# An antibody Fv against a fungal EH domain

The starting design was an antibody Fv that sat, mostly through its VL domain, on a largely helical surface of the EH domain of Increased rDNA silencing protein 4 from Coccidioides immitis. Nothing was tested in an assay: structures and effects on binding alike were computed.

Target sequence: ERKRYEEVWEANRGVARFGVMHDPNVDQKVIRKSLAYEDLVVDLVVRDIWSRSRLPQAELAKIWKLVSHDAVGMLSREEFVVGMWLIDQCLKGHGLPTNVPKSVWKSVQ

Starting design: VH: QVQLVQSGAEVKKPGASVKVSCKAFGYTFTDSNIHWVRQAPGQGLEWVGWINPNSGETNYAQKFQGRVTMTRDTSISTAYMELSRLRSDDTAVYYCARARPETGSLDIWGQGTMVTVSS VL: DIQMTQSPSSVSASVGDRVTIACRASESVLWMLNWYQQRPGKAPQLLIYAAINLASGVPSRFSGSGSGTDFTLTINSLQPEDFATYYCQQHFDDPWTFGGGTKLEIK

Structure prediction before any mutation:
């Protein structure tokens, strides 16, 4: 499960960087931070991937809030992978937790 | 033909209540939340809250908490918004709108119901 | 609550002009930003969802851009039917909030 989600993340990290660099409406501080931390995925790329789940946008907003530790509109690899896992849990009919357990975070490191 | 048809204009005195209806046509009523949005004359749009027509669950803006009640009757595909203890600043057009969960957008709006609160 | 600030509050333009309307959120709303058009005396109509996607039946002269806190609606080659009020709206968090509106008037 985790390996599948990491493969999706790896395939999309380059697209995020090029998309951010060429979007005239993206804040240059966000671009510089993305370049400094090559392991980040921007919100528009996350939108495209997570919306393929066909989960309600309200659920995707909740998932983002559960995994994001940074206010810059990007997710780290670990955050993205845990987000994909939460999406999969929702698709299986499970509810979202109040907080992501430390054991889950440890498992993606 | 997907549409939302609202009840007619209302004139109320301060302290009264009003109940606005919103009947859905052309789609499965229980598949989408109904949102209520109001607009005072010459002003912008203000979100009141939503109801899930399947479960009956609601969520209200804090400003209206304790004064608004949203209900529905699934047998006639109709949502209701009741606002109590009316004040003159509740004078507005009240819209119902269908929310699409997959886009998070209000894609179909009712025609609006004018509620006038005056002495 | 997430506050949505639109600018300008009104704009005067001629048919054929290009018009740009800005919307700023008080905190990130990701891509969860819609645009609505409201003609005088009518209910609002969905124009753009997810910041950039045109709603069904909306002409290609409309476009949206941005994510996070800063969003833009652009109308290329303004038409007579485009004179209306435009609202942005976020759905990232409850309560859903709207911008104050931008009234587009004939010059």
């Amino acid at each position: 499960e985790r390996k599948r989600y990491e493969e999706v993340w790896e395939a999309n990290r380059g697209v995020a960087r090029f998309g951010v660099m060429h979007d005239p409406n993206v804040d240059q501080k966000v671009i510089r931070k993305s370049l400094a931390y090559e392991d980040l995925v921007v919100d528009l790329v996350v939108r495209d991937i997570w919306s393929r789940s066909r989960l309600p946008q309200a659920e995707l907003a909740k998932i983002w809030k559960l995994v994001s530790h940074d206010a810059v509109g990007m997710l780290s690899r670990e955050e993205f992978v845990v987000g994909m896992w939460l999406i999969d849990q929702c698709l299986k009919g499970h509810g979202l937790p109040t907080n992501v357990p430390k054991s889950v975070w440890k498992s993606v490191q | 033909q997907v549409q939302l048809v609202q009840s007619g204009a209302e004139v109320k005195k301060p302290g009264a209540s009003v109940k606005v209806s919103c009947k859905a046509f052309g789609y499965t009523f229980t598949d989408s939340n109904i949102h209520w949005v109001r607009q005072a004359p010459g002003q912008g749009l203000e979100w009141v809250g939503w109801i899930n027509p399947n479960s009956g669950e609601t969520n209200y803006a804090q400003k209206f908490q304790g004064r608004v009640t949203m209900t529905r009757d699934t047998s006639i595909s109709t949502a209701y918004m009741e606002l109590s203890r009316l004040r003159s600043d509740d004078t507005a057009v009240y819209y119902c709108a269908r929310a699409r969960p997959e886009t998070g957008s209000l894609d179909i709006w009712g025609q609006g119901t004018m509620v006038t609160v005056s002495s | 609550d997430i506050q949505m600030t639109q600018s300008p509050s009104s704009v005067s333009a001629s048919v054929g002009d290009r018009v740009t309307i800005a919307c700023r959120a008080s905190e990130s709303v990701l891509w969860m930003l819609n645009w609505y058009q409201q003609r005088p005396g009518k209910a609002p109509q969905l124009l753009i969802y997810a910041a950039i996607n045109l709603a069904s039946g909306v002409p290609s002269r409309f476009s949206g851009s941005g994510s996070g806190t800063d969003f833009t609606l652009t109308i290329n080659s303004l038409q007579p039917e485009d004179f209306a009020t435009y609202y942005c709206q976020q759905h990232f968090d409850d309560p859903w909030t709207f911008g104050g509106g931008t009234k587009l008037e004939i010059k």

Binder residues are marked VH or VL and numbered sequentially along each chain, not by an antibody scheme.

In CDR-L1, VL W31 lay against target D43, R47 and W64 and hydrogen-bonded to Q57, flanked by VL L30 on target W64 and VL M32 on target L60 and A61. CDR-L3 covered target Q57, A61 and K65, while CDR-L2 met R47. Framework residues VL S65 and S67 hydrogen-bonded to target N25 and D43, respectively. From CDR-H3, VH P101 rested on target P56 and bonded backbone to backbone with Q57.

Each mutant was made from, and compared with, the best design so far, called the parent.

## The loops around target R47, Q57 and A61

With VH G104N and VL M32F, the binder was predicted to bind far less tightly. In the parent, the glycine grazed target Q57 and the methionine covered L60 and A61. Both replacements were bulkier, so crowding was possible, but the mutant could not be placed reliably enough to tell.

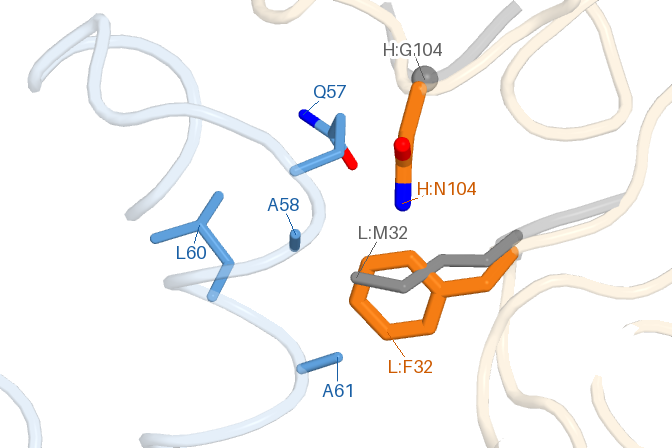
VL M32F and VH G104N with target Q57, A58, L60 and A61; old side chains are gray, new ones orange and target residues blue. Here and below, any dashes link polar atoms that lie close in one sampled model; the description keeps to bonds found in a majority of the models.

For VL I52Y with VL H91S, predicted binding remained about the same, and the parent was kept. The isoleucine had touched only target R47; tyrosine also reached H22 and L44 and hydrogen-bonded to R47 and D48. VL N53 gained a bond to target R47 too. However, VL S91 lost hold of target Q57, and the backbones of VL A50 and F92 lost their bonds to target R47 and K65. Gains and losses may have cancelled.

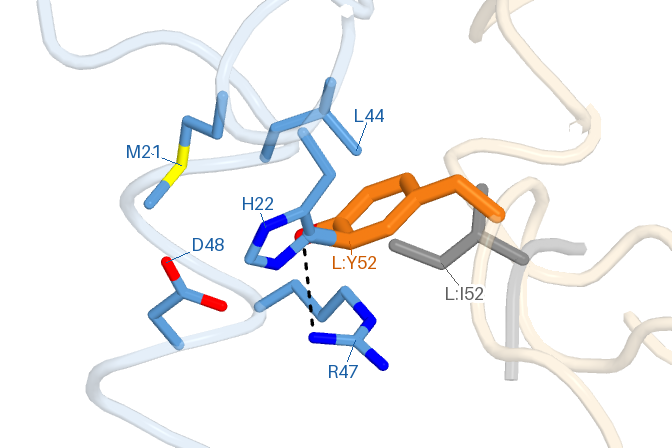
VL I52Y with target M21, H22, L44, R47 and D48.

Given VL L30H and VL F92Y, modelled binding dropped. Histidine kept leucine's contact with target W64 and added hydrogen bonds to it and D43, while tyrosine preserved the phenylalanine's contacts. VL S67, though, lost its bond to target D43. Buried polar groups must give up water, which may be why the added contacts did not pay.

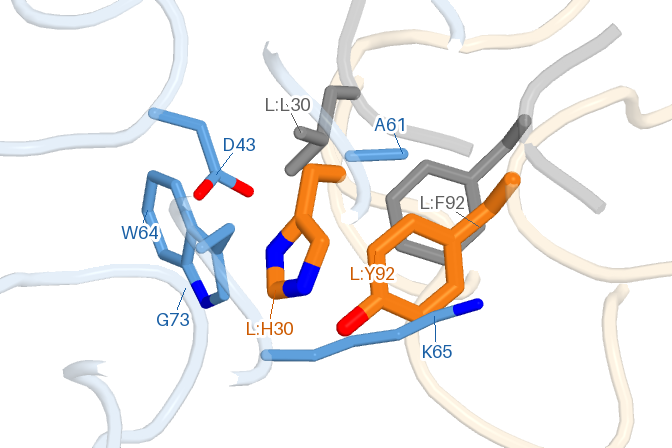
VL F92Y and L30H with target D43, A61, W64, K65 and G73.

With VL M32S and VL F92Q in place, predicted engagement was far worse than the parent's. The old side chains had together covered target L60, A61 and K65. Their polar replacements probably removed useful hydrophobic packing, although no trustworthy structure emerged to confirm this.

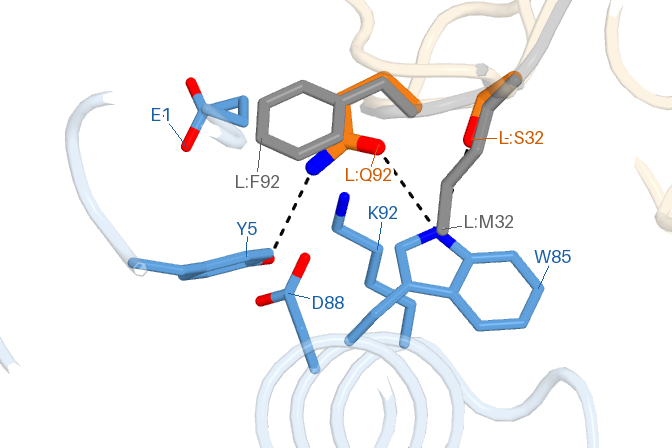
VL F92Q and M32S, with the parent overlaid on the new pose, and target E1, Y5, W85, D88 and K92.

VH P101I together with VL F92Y weakened predicted binding. Isoleucine retained proline's contacts with target P56 and Q57. Tyrosine still lay on target A61 and K65, but its backbone bond to K65 was gone. That loss, or a CDR-H3 loosened by removing proline, could have been responsible.

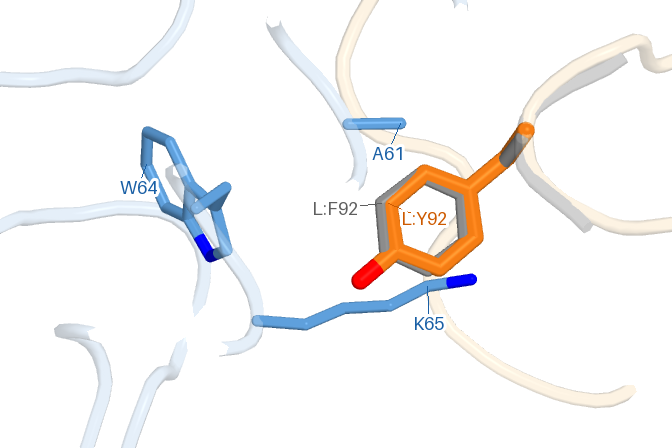
VL F92Y with target A61, W64 and K65.

VL M32F with VL I52T greatly improved computed binding, and this mutant became the parent. Phenylalanine covered target L60 and A61, as methionine had, and extended to Q57. Threonine replaced nonpolar contact with target R47 by a hydrogen bond, a plausible match for arginine's charged tip. Since VL M32F had also appeared in a far worse mutant, the accompanying edit evidently mattered.

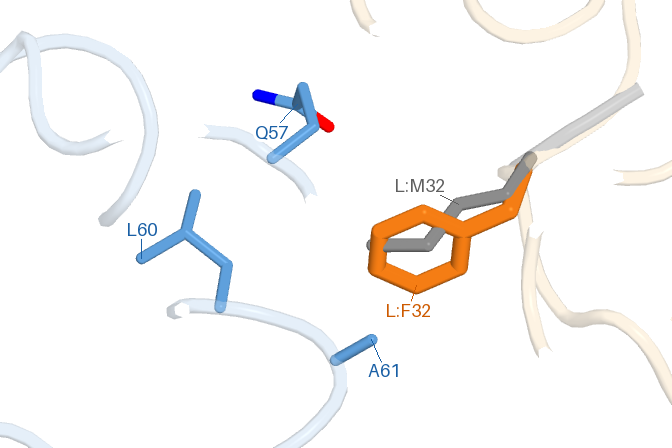
VL M32F with target Q57, L60 and A61.

## CDR-L3 and CDR-H3 at target Q57 and K65

With VL H91Y and VL D93S, the binder was predicted to bind slightly more tightly, and both edits were carried forward. Tyrosine leaned on target Q57 as histidine had, while serine exchanged aspartate's salt bridge to target K65 for a hydrogen bond. Exposed salt bridges often contribute little, but the contacts gave no clear reason for this small gain.

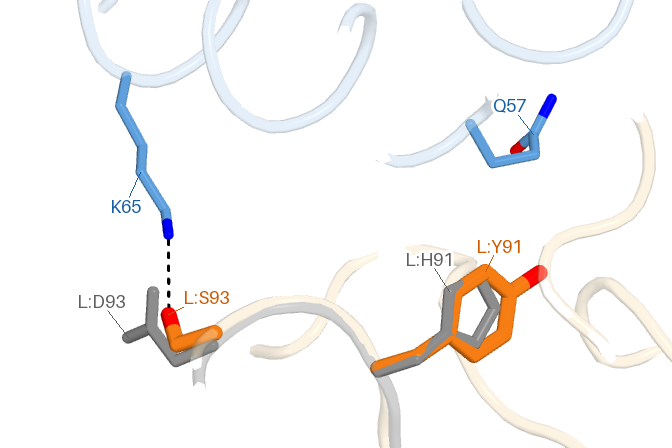
VL H91Y and D93S with target Q57 and K65.

For VH G104N with VL Y91H, predicted binding deteriorated relative to the parent. Histidine only brushed target Q57, where tyrosine had packed, and asparagine added just a glancing contact with target A58. VL R24 also came near target K29, bringing like charges together. Repulsion or the loss of glycine's backbone freedom may have contributed.

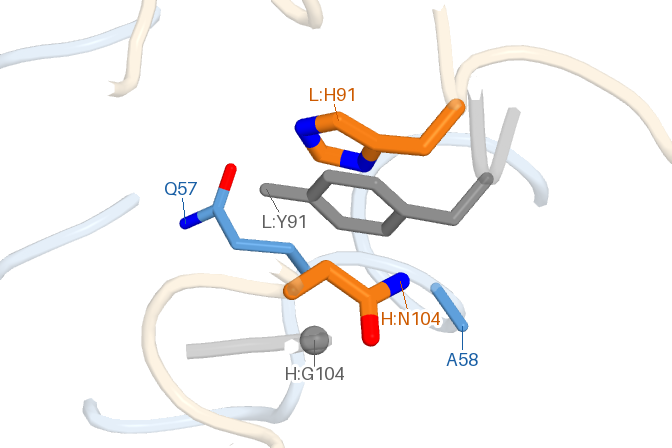
VL Y91H and VH G104N with target Q57 and A58.

Modelled binding fell given VH G104N and VL S93D. Aspartate restored the salt bridge to target K65 in place of serine's hydrogen bond, and asparagine again skimmed target Q57 and A58. VH G104N had now fared badly with three different partners, suggesting that this position preferred glycine, though the edit was never isolated.

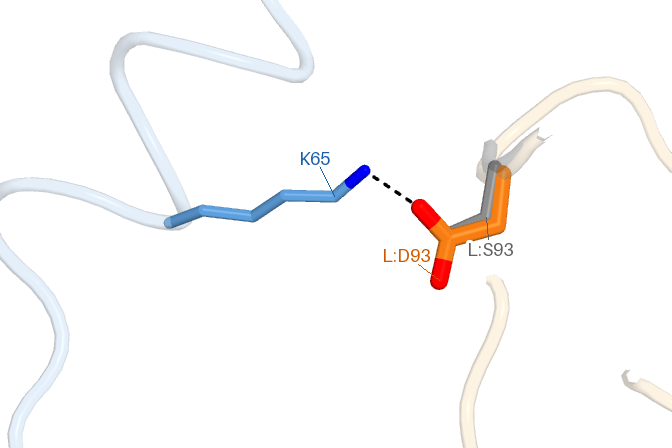
VL S93D with target K65.

## CDR-L1 on target L60, A61 and W64

With VH R100F and VL F32M in place, the target was expected to be engaged less well. Neither residue at VH 100 made lasting target contact. Methionine kept target L60 and A61 but gave up Q57. Although VH E102 gained contact with target R54, VL L30 left target D43, and VL F92 and S93 lost their bonds to target K65, suggesting a looser VL grip.

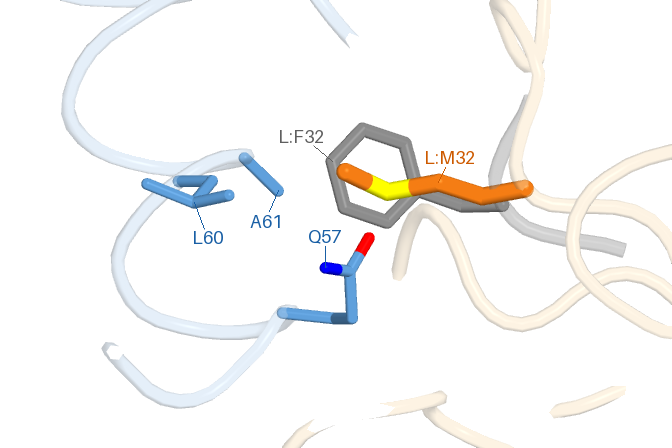
VL F32M with target Q57, L60 and A61.

VL L30S with VL F92Y greatly weakened predicted binding. Leucine had spanned target D43 and W64, whereas serine reached only W64. Tyrosine lay on target W64 and K65 rather than A61 and K65, without the backbone bond, and VL F32 shifted from target Q57 to W64. The neighbouring rings may have rearranged unfavorably around the space leucine left.

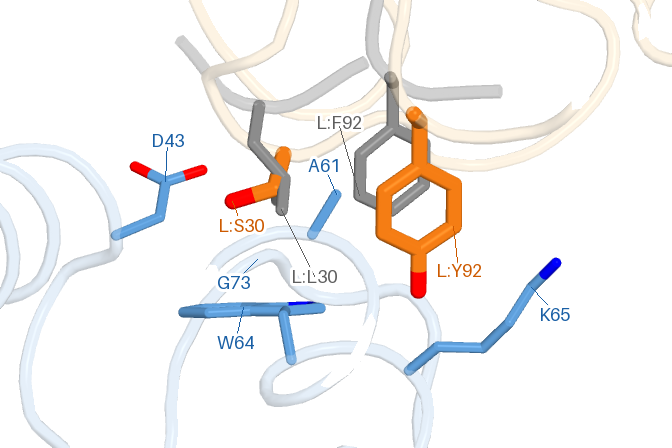
VL F92Y and L30S with target D43, A61, W64, K65 and G73.

Under VL L30F and VL W31Y, computed binding deteriorated sharply. In the parent, leucine touched target D43 and W64, and tryptophan spanned target D43, V46, R47 and W64 while hydrogen-bonding to Q57. Tyrosine may have been unable to replace the broad indole, or phenylalanine may have crowded the site; the mutant's position was too uncertain to decide.

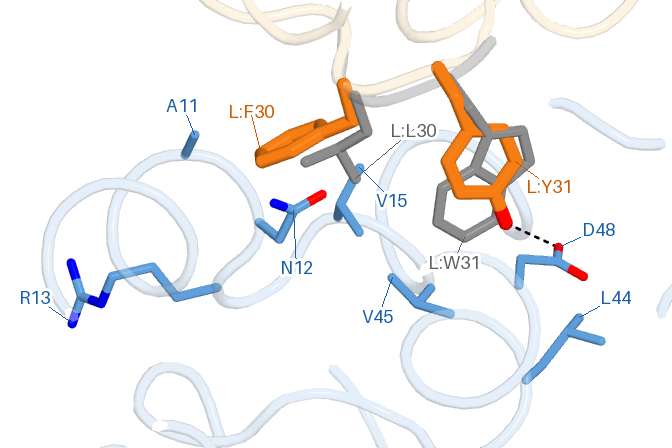
VL W31Y and L30F, with the parent overlaid on the new pose, and target A11, N12, R13, V15, L44, V45 and D48.

With VH N54D and VL F32M, the binder was predicted to bind about as tightly, so the parent stayed. VH 54 had no stable target contact before or after. Methionine again gave up target Q57, and VL F92 lost its backbone bond to target K65. New contacts from VL S65, D70 and T72 to target N25 may have compensated. Phenylalanine at VL 32 thus seemed dispensable in this setting.

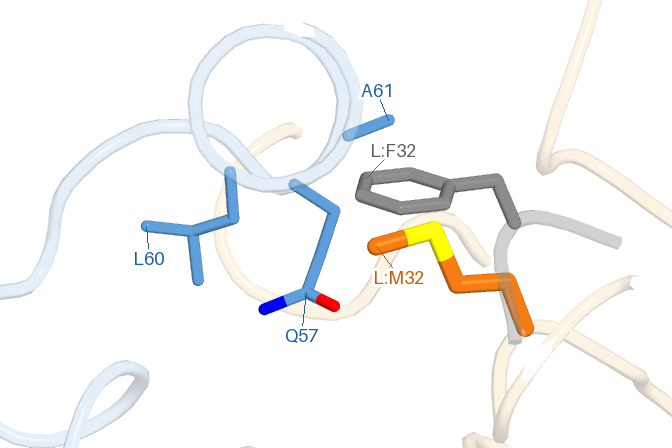
VL F32M with target Q57, L60 and A61.

## CDR-L2 and its neighbours at target R47 and Q57

For VH P101V with VL A50I, modelled binding declined. Valine stayed on target P56 but lost proline's backbone bond to Q57. Isoleucine kept alanine's backbone bond to target R47 and added packing against R47 and Q57, while VL Y91 lost contact with target Q57. The added bulk may have disturbed how the loops met around that glutamine.

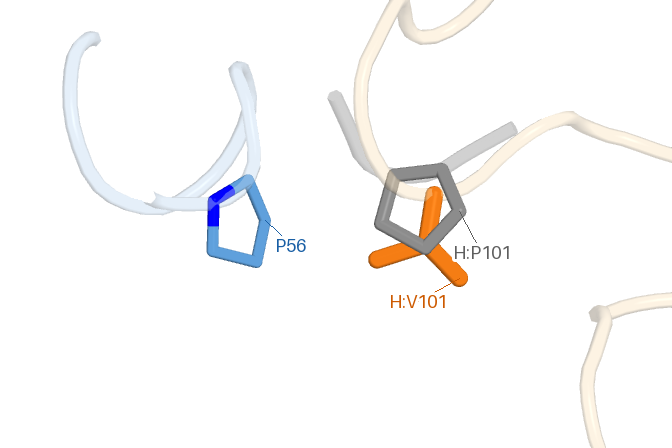
VH P101V with target P56.

Given VL N53Q and VL Y91T, predicted binding rose, and both edits were kept. Glutamine, like asparagine, only grazed target R47, and threonine made no persistent contact where tyrosine had rested on target Q57. The contacts did not explain the gain, though a smaller residue might have eased crowding.

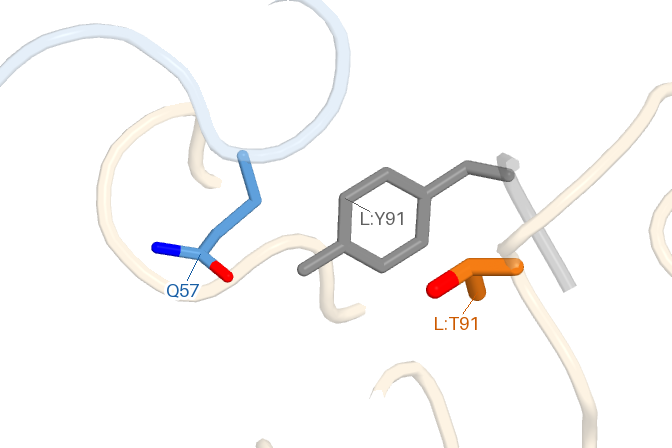
VL Y91T with target Q57.

## The interface as a whole

That mutant was the best overall, with far better predicted binding than the start and a confidently modelled interface. It differed from the start by VL M32F, I52T, N53Q, H91T and D93S.

Final design: VH: QVQLVQSGAEVKKPGASVKVSCKAFGYTFTDSNIHWVRQAPGQGLEWVGWINPNSGETNYAQKFQGRVTMTRDTSISTAYMELSRLRSDDTAVYYCARARPETGSLDIWGQGTMVTVSS VL: DIQMTQSPSSVSASVGDRVTIACRASESVLWFLNWYQQRPGKAPQLLIYAATQLASGVPSRFSGSGSGTDFTLTINSLQPEDFATYYCQQTFSDPWTFGGGTKLEIK

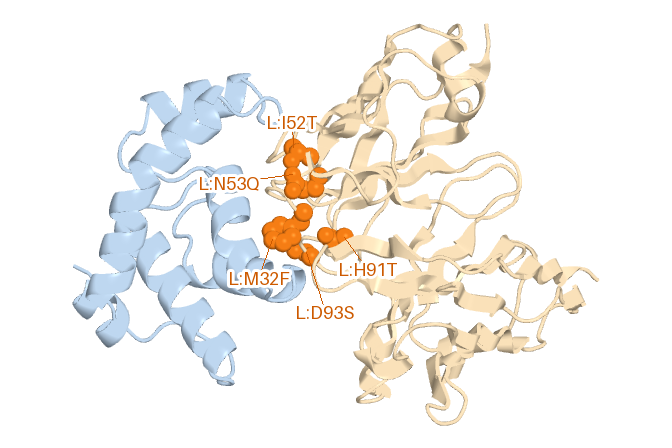
The whole final complex, with the target pale blue, the binder pale orange and side chains that differ from the start as orange spheres.

The predictions favored a hydrophobic, largely aromatic core: VL L30 on target D43 and W64, VL W31 across target D43, V46, R47 and W64, VL F32 on target Q57, L60 and A61, and VL F92 on target A61 and K65. Methionine could sometimes serve at VL 32. Around this core they favored small, neutral hydrogen-bonding residues, namely VL T52 for target R47, VL S67 for target D43 and VL S93 for target K65. Near target P56 and Q57, they favored keeping VH P101 with its backbone bond and leaving VH G104 and VL A50 small; VL 91 needed no ring.

Because edits came in pairs, each preference remained an inference. On that basis, the predictions argued against replacing VL L30 or W31, adding polarity at VL 92, or adding bulk at VH 104 or VL 50. Extra contacts alone did not ensure better predicted binding; the best design combined an intact hydrophobic core with a rim of small polar side chains.